The binder covers a patch of its target centred on a stretch of strand from E41 to I47. The loop from N15 to E19 adjoins it, as does a helix presenting S105, V108, K109 and L112. The target is the dinitrogenase iron-molybdenum cofactor protein of a Candidatus Bathyarchaeota archaeon, or possibly one domain of it, and the binder is a nanobody.

Target: MGKKSLKIAVATVGNRGLEDEASPYFGKTKTFTIVTVTNGEIKDVKILQNPAATYEQGAGPVAVQLLAKEGVNLAVGGEIGPGASTLLDQHKIRHITAKPHTKVSEIVKKLLKEGIAST

Starting nanobody: QVQLQESGGGLVQAGGSLRLSCAASGSSIRINIMGWYRQAPGKEREFVATISRGGSTNYADSVKGRFTISRDNAKNTVYLQMNSLKPEDTAVYYCAVVGRNLRLAPDFYIYWGQGTQVTVSS

Computed backbone of the complex, before any changes:
């Protein structure tokens, strides 16, 4: 019975890493903060710039493709539209919302406590 | 419970180099991630570079190719080699580590250094 590595992407407003804040927007967020968790411990933190942040349209699909390419297992963010939600499902990326401006560290601690990262 | 000792900041001319170091100490601490953040006056603190215990590195786009992060796991020390420095690199640089106290309930904590000033003159 081996424990798994899980990559969590939080849609974030800046470049502050674990102290950054959840964005109200998924597709047009400025950055994604990627937190890798293995055996209940944080093993890596990476910040991805979102190329879709300045798009007038079509940001959702571009953001989903970015996360899929990164190997993300769980997306956490603000409102995720039905198109983006469908694409996340097609890539087998689970998604949940988080209250805007919640710290990344708080989100990750809650997920680990609740066992959501255990799959 | 974790103490961070930063060194290596200073004043340097544009195009020059500096090497920052940060030694982490504390009993019963596993340090998973070490890194550097910076904050210029009036701006938010921003990510510069991180390195995992296994040696995986991440860099901000603004410093890629100029800065190199490394760590010595035996000494719990992280280094930032900064080459080709520009005036816009002027900031207080903070060492940050993410670790776990092995004597307490499972959780993670973020520890920050006091910061070291880097000033790049044109």

That description comes first in spatial terms because each change must be read against this surface. Residues are numbered sequentially along each chain, without an antibody numbering scheme. All structures and binding outcomes here are computer predictions, not measurements.

Every change is made in the nanobody. Each variant is built on and compared with the reference, the best design up to that point.

## Variant 1: S28G/R53G

With S28G/R53G, predicted affinity falls. S28 in CDR1 has no steady contact as serine or glycine. R53 in CDR2 sits near target K43, and glycine removes that pairing of like charges. Elsewhere, binder R30 moves away from K43 and binder I110 gains packing on target E19, but binder N32 loses its hydrogen bond to target E41. That loss may outweigh the relief of repulsion. The starting design remains the reference.

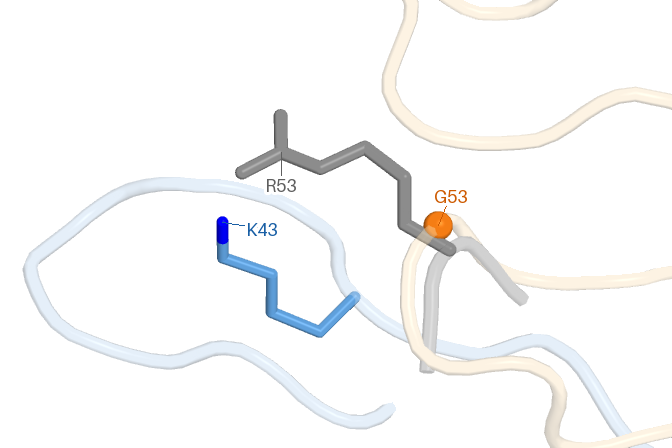
R53G beside target K43, with the old side chain gray, the new one orange and target residues blue. Only one of the repeated predictions is pictured each time, with dashes for its possible hydrogen bonds; the text counts only contacts that most of the models share.

## Variant 2: F108D

F108D is predicted to bind worse. In CDR3, F108 packs against target I42, S105, V108, K109 and L112, and its backbone hydrogen-bonds to K109. Aspartate packs only on I42, hydrogen-bonds to that residue's backbone and brings negative charge near target E41. Binder R100 also trades its E41 salt bridge for a hydrogen bond to the target G40 backbone. A small, charged group seems poorly suited to this largely hydrophobic site.

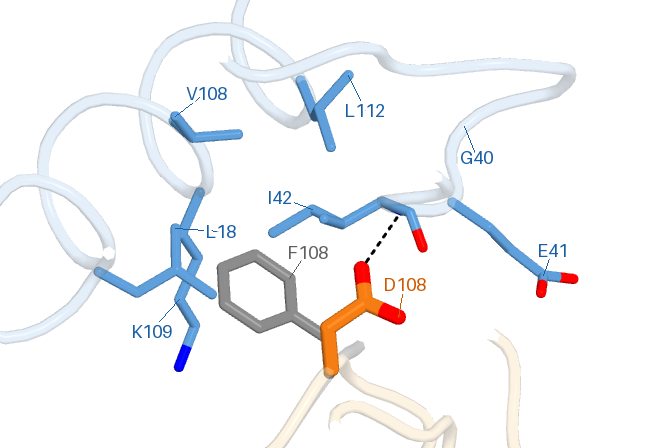
F108D among target E41, I42, V108, K109 and L112.

## Variant 3: S56T

S56T raises predicted affinity and becomes the reference. This CDR2 position only grazes target D44, before and after. Threonine keeps the hydroxyl and adds a methyl group, but the contacts do not explain the gain.

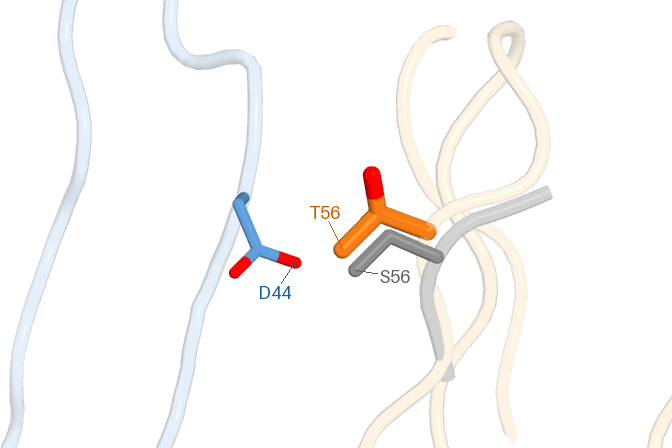
S56T next to target D44.

## Variant 4: I33T

Predicted affinity drops sharply with I33T. In the reference, I33 of CDR1 lies against target K43, D44 and V45, whereas the variant has no reliable placement on the target. Threonine keeps the branched shape but introduces a hydroxyl, which suggests that this spot on the strand needs a nonpolar partner.

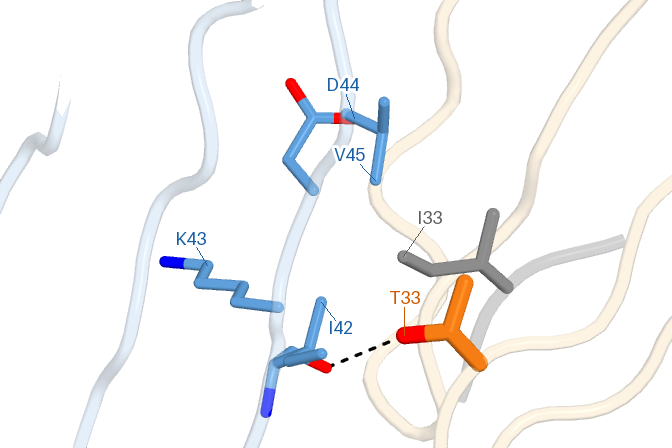
I33T beside target I42, K43, D44 and V45.

## Variant 5: T50I/I110N

T50I/I110N is predicted to bind much worse. T50 in CDR2 hydrogen-bonds to the backbone of target V45, and I110 in CDR3 packs against target L18. Isoleucine cannot make the former bond, while asparagine offers the leucine a polar neighbour. No dependable complex emerges, and either change could be responsible.

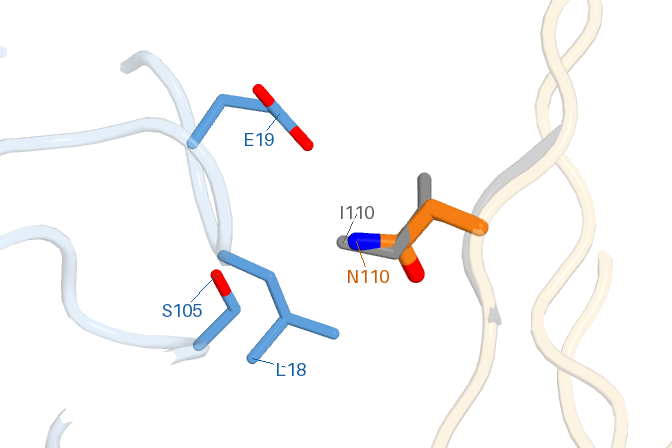
I110N near target L18, E19 and S105, with the variant overlaid on the reference pose.

## Variant 6: V98I/F108T

For V98I/F108T, predicted affinity falls steeply. V98 in CDR3 rests against target L18, while binder F108 spans the target's strand and helix. Isoleucine adds bulk at the first site and threonine removes the ring at the second. The binding mode becomes uncertain, and the two effects cannot be separated.

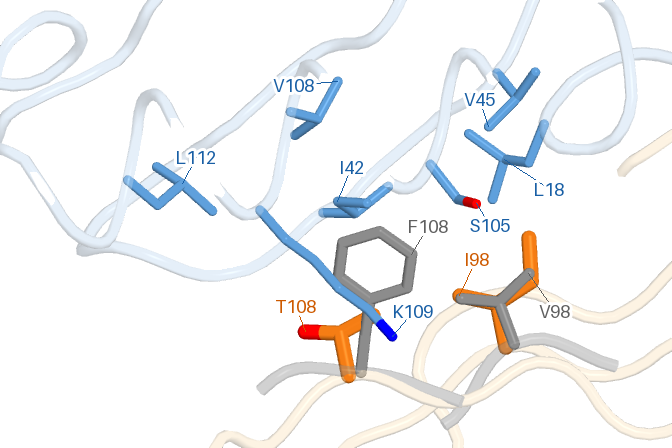
V98I/F108T with target L18, I42, V108, K109 and L112.

## Variant 7: V98L

V98L is predicted to bind far worse. Valine packs on target L18, but with leucine the model cannot place the nanobody confidently. Both are hydrophobic, so shape is the likely issue: leucine is longer and branches farther from the backbone.

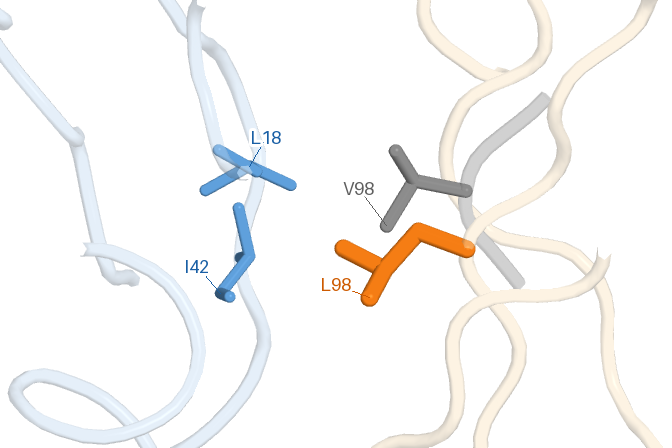
V98L beside target L18 and I42.

## Variant 8: R30H/N58Y

R30H/N58Y brings a large fall in predicted affinity. R30 in CDR1 forms a salt bridge with target E41. N58 in CDR2 hydrogen-bonds to target D44 and the V45 backbone, and packs on K46. Histidine is shorter than arginine and mostly neutral, and tyrosine replaces a compact amide with a bulky ring. Either could account for the lack of a convincing complex.

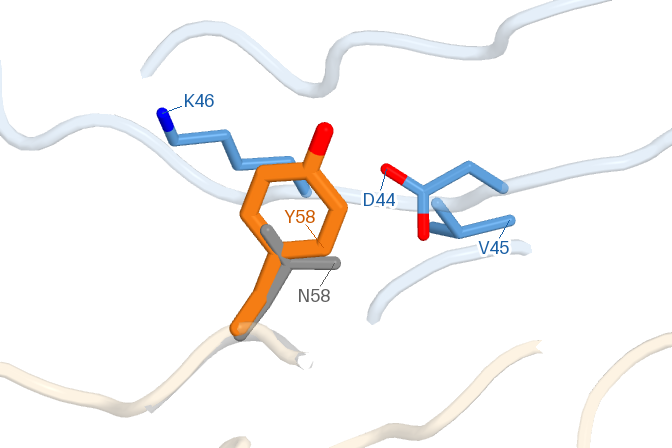
N58Y near target D44, V45 and K46, overlaid on the reference pose.

## Variant 9: R30S/T56M/N58T

Predicted binding is much worse for R30S/T56M/N58T. Serine gives up the charge that pairs with target E41, methionine lengthens a side chain that only brushes target D44, and threonine may not reach the strand as N58 does. The variant finds no reliable orientation. Binder positions 30 and 58 again change together, so their separate importance stays unknown.

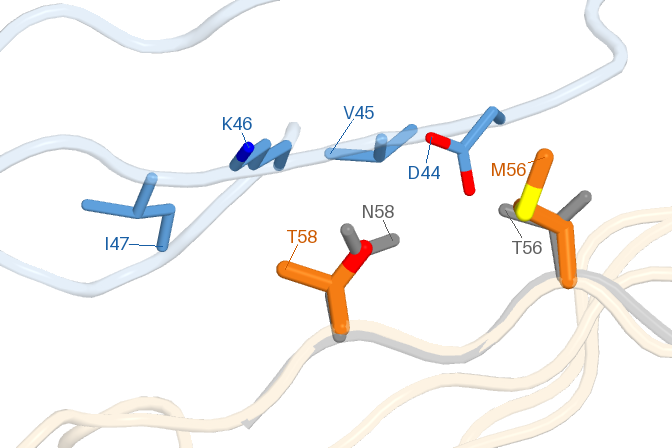
T56M/N58T along target D44 to I47, overlaid on the reference pose.

## Variant 10: I33Y/V98L

I33Y/V98L is predicted to bind far worse. Tyrosine puts a large ring where isoleucine meets target K43, D44 and V45, and leucine replaces the valine against target L18. No trustworthy arrangement results. Since V98L does this alone, we learn little about tyrosine.

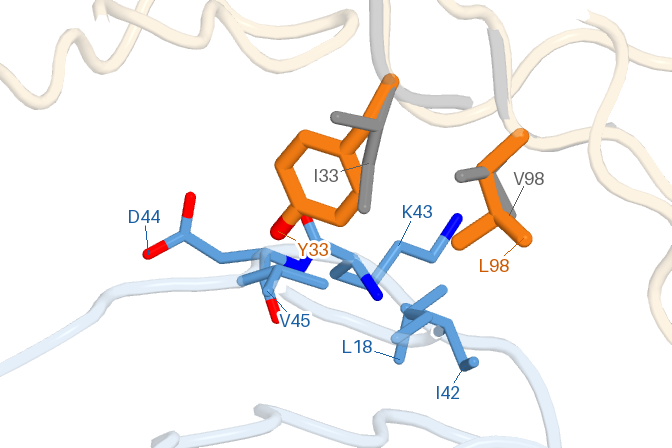
I33Y/V98L near target L18 and I42 to V45, overlaid on the reference pose.

## Variant 11: R30K/D107R/F108L

Predicted affinity falls a long way with R30K/D107R/F108L. Lysine preserves the charge facing target E41, though with a different geometry. D107 in CDR3 forms a salt bridge with target K109, so arginine would turn attraction into repulsion. Leucine offers the target helix less surface than F108. The complex is left unresolved, and no single change can be blamed.

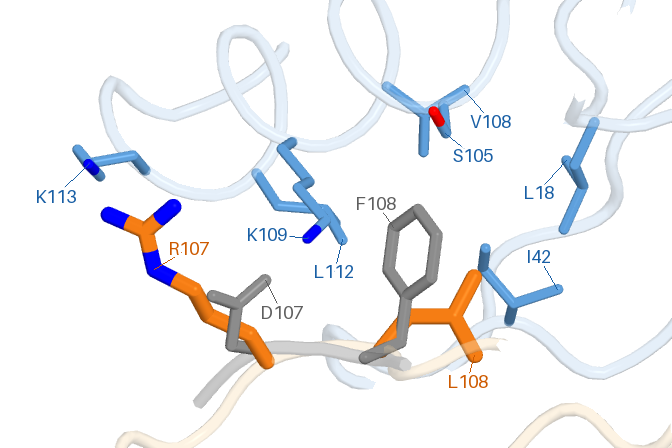
D107R/F108L near target I42, V108, K109 and L112, overlaid on the reference pose.

## Variant 12: I33E

I33E is predicted to bind much worse. Isoleucine packs on the target strand, but with glutamate the nanobody adopts a different pose, in which E33 forms a salt bridge with target R94. A negative charge is probably unwelcome beside target D44 and V45. A new salt bridge need not mean a better interface.

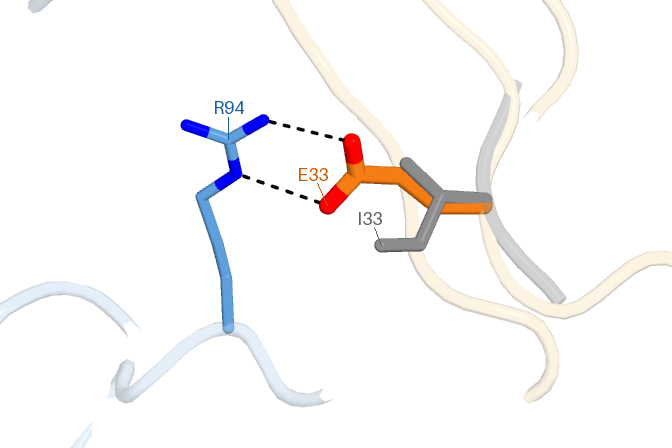
I33E and target R94, with the reference binder superimposed on the variant's pose.

## Variant 13: I33V/L104R

With I33V/L104R, predicted affinity rises, and both changes enter the reference. V33 packs on target I42, K43 and D44, where isoleucine met K43, D44 and V45. Binder V98 also reaches target I42, while framework Y37 loses its packing on target R16. Position 104 in CDR3 has no steady contact either way. A smaller, still nonpolar residue at 33 may seat the binder better, though a contribution from R104 cannot be excluded.

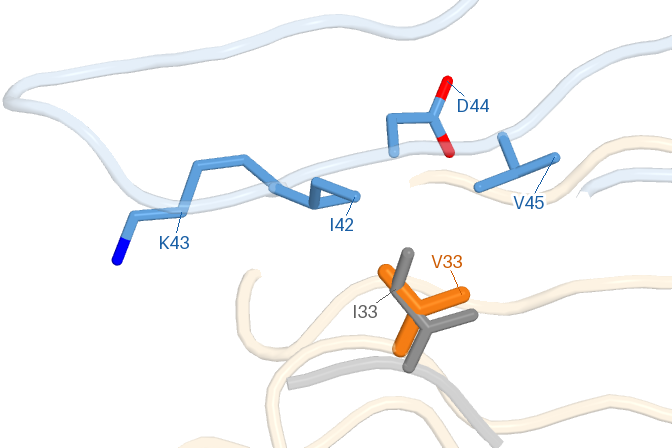
I33V against target I42, K43, D44 and V45.

## Variant 14: V98I/F108V

V98I/F108V lowers predicted affinity greatly. Binder V98 now touches both target L18 and I42, and isoleucine may crowd them. Valine at 108 is nonpolar but has much less reach toward the target helix than phenylalanine. As with V98I/F108T, no dependable binding mode is found, and the cause could lie at either position.

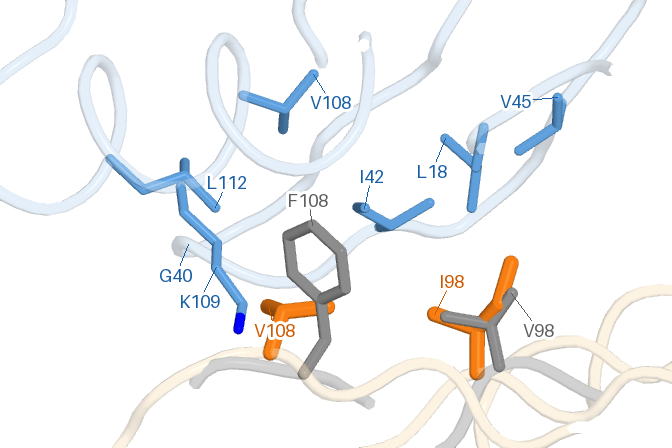
V98I/F108V among target L18, I42, V108, K109 and L112.

## Variant 15: D107Y/F108L

D107Y/F108L is predicted to bind far worse. Tyrosine removes the charge that pairs with target K109, and leucine removes the ring lying between target I42 and the helix. The nanobody's placement becomes uncertain, so an aromatic residue one position earlier does not appear to make up for these losses.

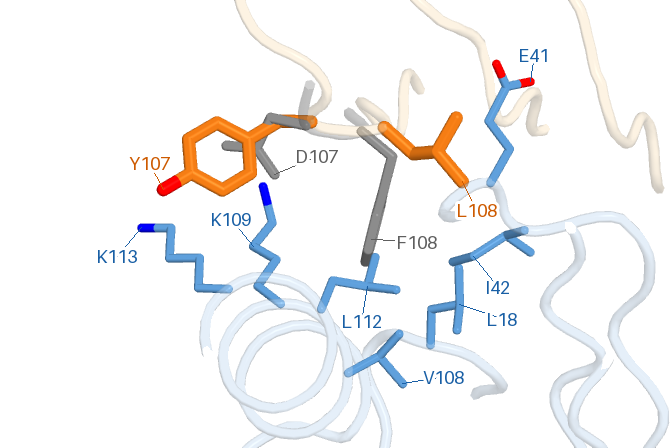
D107Y/F108L near target I42, V108, K109 and L112, overlaid on the reference pose.

## Variant 16: S28G/R100S/Y109D

S28G/R100S/Y109D is predicted to bind better and becomes the reference. In CDR3, S100 replaces arginine's salt bridge to target E41 with a hydrogen bond and still packs against it. Binder D109 just grazes target K109, a favourable charge pairing where tyrosine had no steady contact. G28 stays off the interface.

Binder P106 gains packing on target G40 and L112, and Y37 returns to target R16. CDR3 may be settling more closely, but the credit belongs to the set of changes.

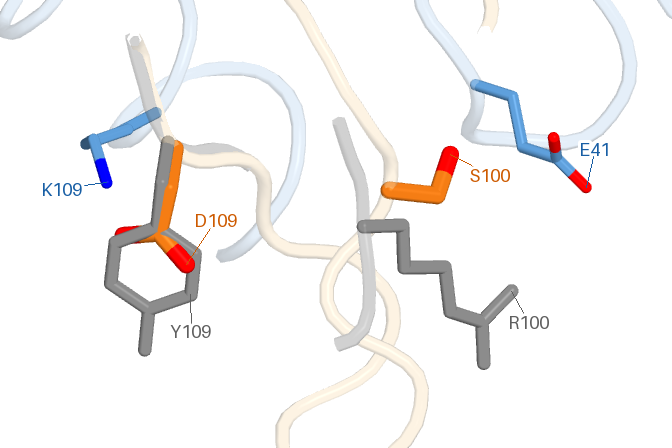
R100S/Y109D with target E41 and K109.

## Variant 17: P106N/F108I/I110V

Predicted affinity falls sharply with P106N/F108I/I110V. N106 packs on target L112 and hydrogen-bonds to its backbone, but loses proline's contact with G40. I108 retains target I42, K109 and L112 while losing S105 and V108. V110 still meets target L18.

The salt bridge to target K109 passes from binder D107 to D109, and hydrogen bonds disappear from binder N32 to the target I42 backbone and from binder S100 to target E41. Losing both proline's rigidity and the aromatic ring may loosen the loop's fit.

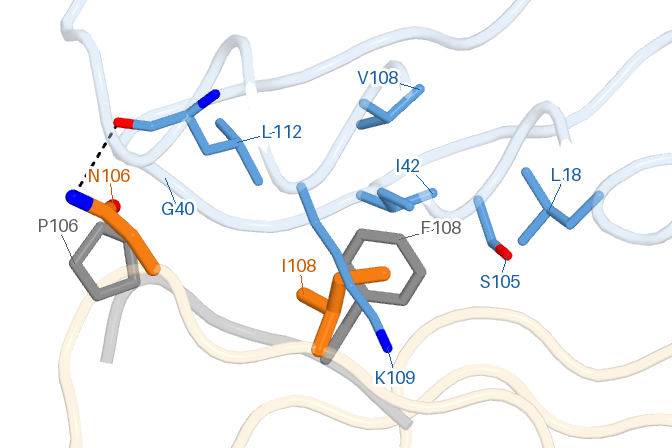
P106N/F108I near target G40, I42, S105, V108, K109 and L112.

## Variant 18: S52G/F108I

S52G/F108I is predicted to bind much worse. S52 in CDR2 lightly touches target K43 and D44, and glycine brushes only K43. I108 keeps most of phenylalanine's partners but loses target S105. The same N32 and S100 hydrogen bonds disappear as in the previous variant. F108I is common to both and is thus the likelier cause, though it is never tested alone.

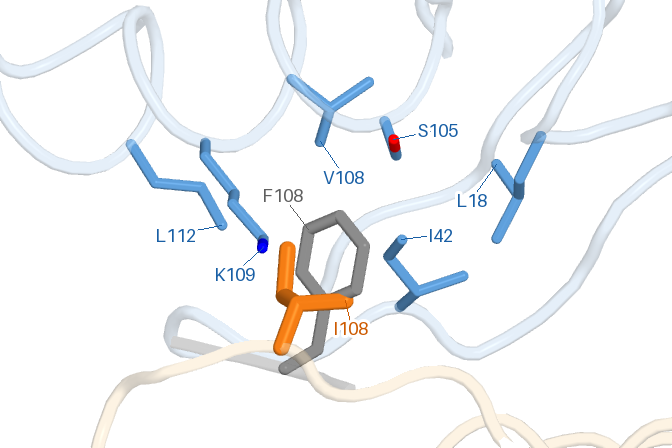
F108I among target I42, S105, V108, K109 and L112.

## What the target asks of a binder

The best design is variant 16, which carries S28G/I33V/S56T/R100S/L104R/Y109D. It has a confidently modelled interface and is predicted to bind far better than the start.

Final nanobody: QVQLQESGGGLVQAGGSLRLSCAASGSGIRINVMGWYRQAPGKEREFVATISRGGTTNYADSVKGRFTISRDNAKNTVYLQMNSLKPEDTAVYYCAVVGSNLRRAPDFDIYWGQGTQVTVSS

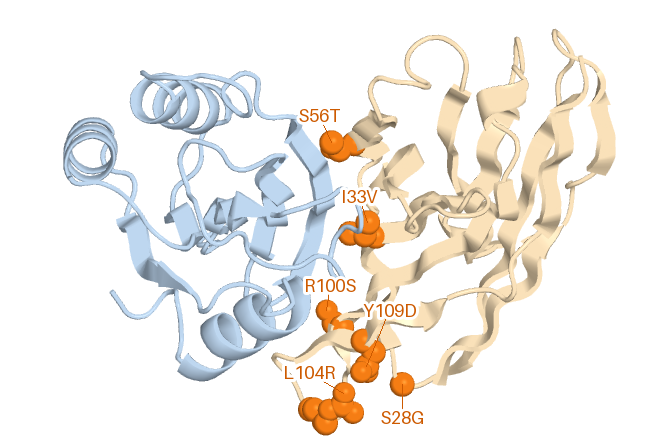
The final complex, with the target pale blue, the nanobody pale orange and side chains that differ from the start as orange spheres.

The predictions favor phenylalanine at binder position 108, bridging target I42 and the helix. Every variant replacing it scores lower in predicted affinity, although only aspartate is tested alone. They also favor compact, nonpolar, branched side chains nearby: valine at 98 against target L18 and I42, and valine or isoleucine at 33 against the strand.

Polar groups surround this core. Binder R30, N32 and S100 engage target E41, T50 and N58 hydrogen-bond to the strand, and D107 pairs with target K109. Binder P106 and I110 add packing on target L112 and L18. The framework residues Y37, E44, F47 and W112 hold the target's N15 to E19 loop. These contacts look worth preserving, though their individual contributions are not isolated.

The predictions argue against threonine or glutamate at binder position 33, leucine at 98, and smaller or charged residues at 108. The modelled gains come from variants that keep the hydrophobic core's character while adjusting its fit and its edges.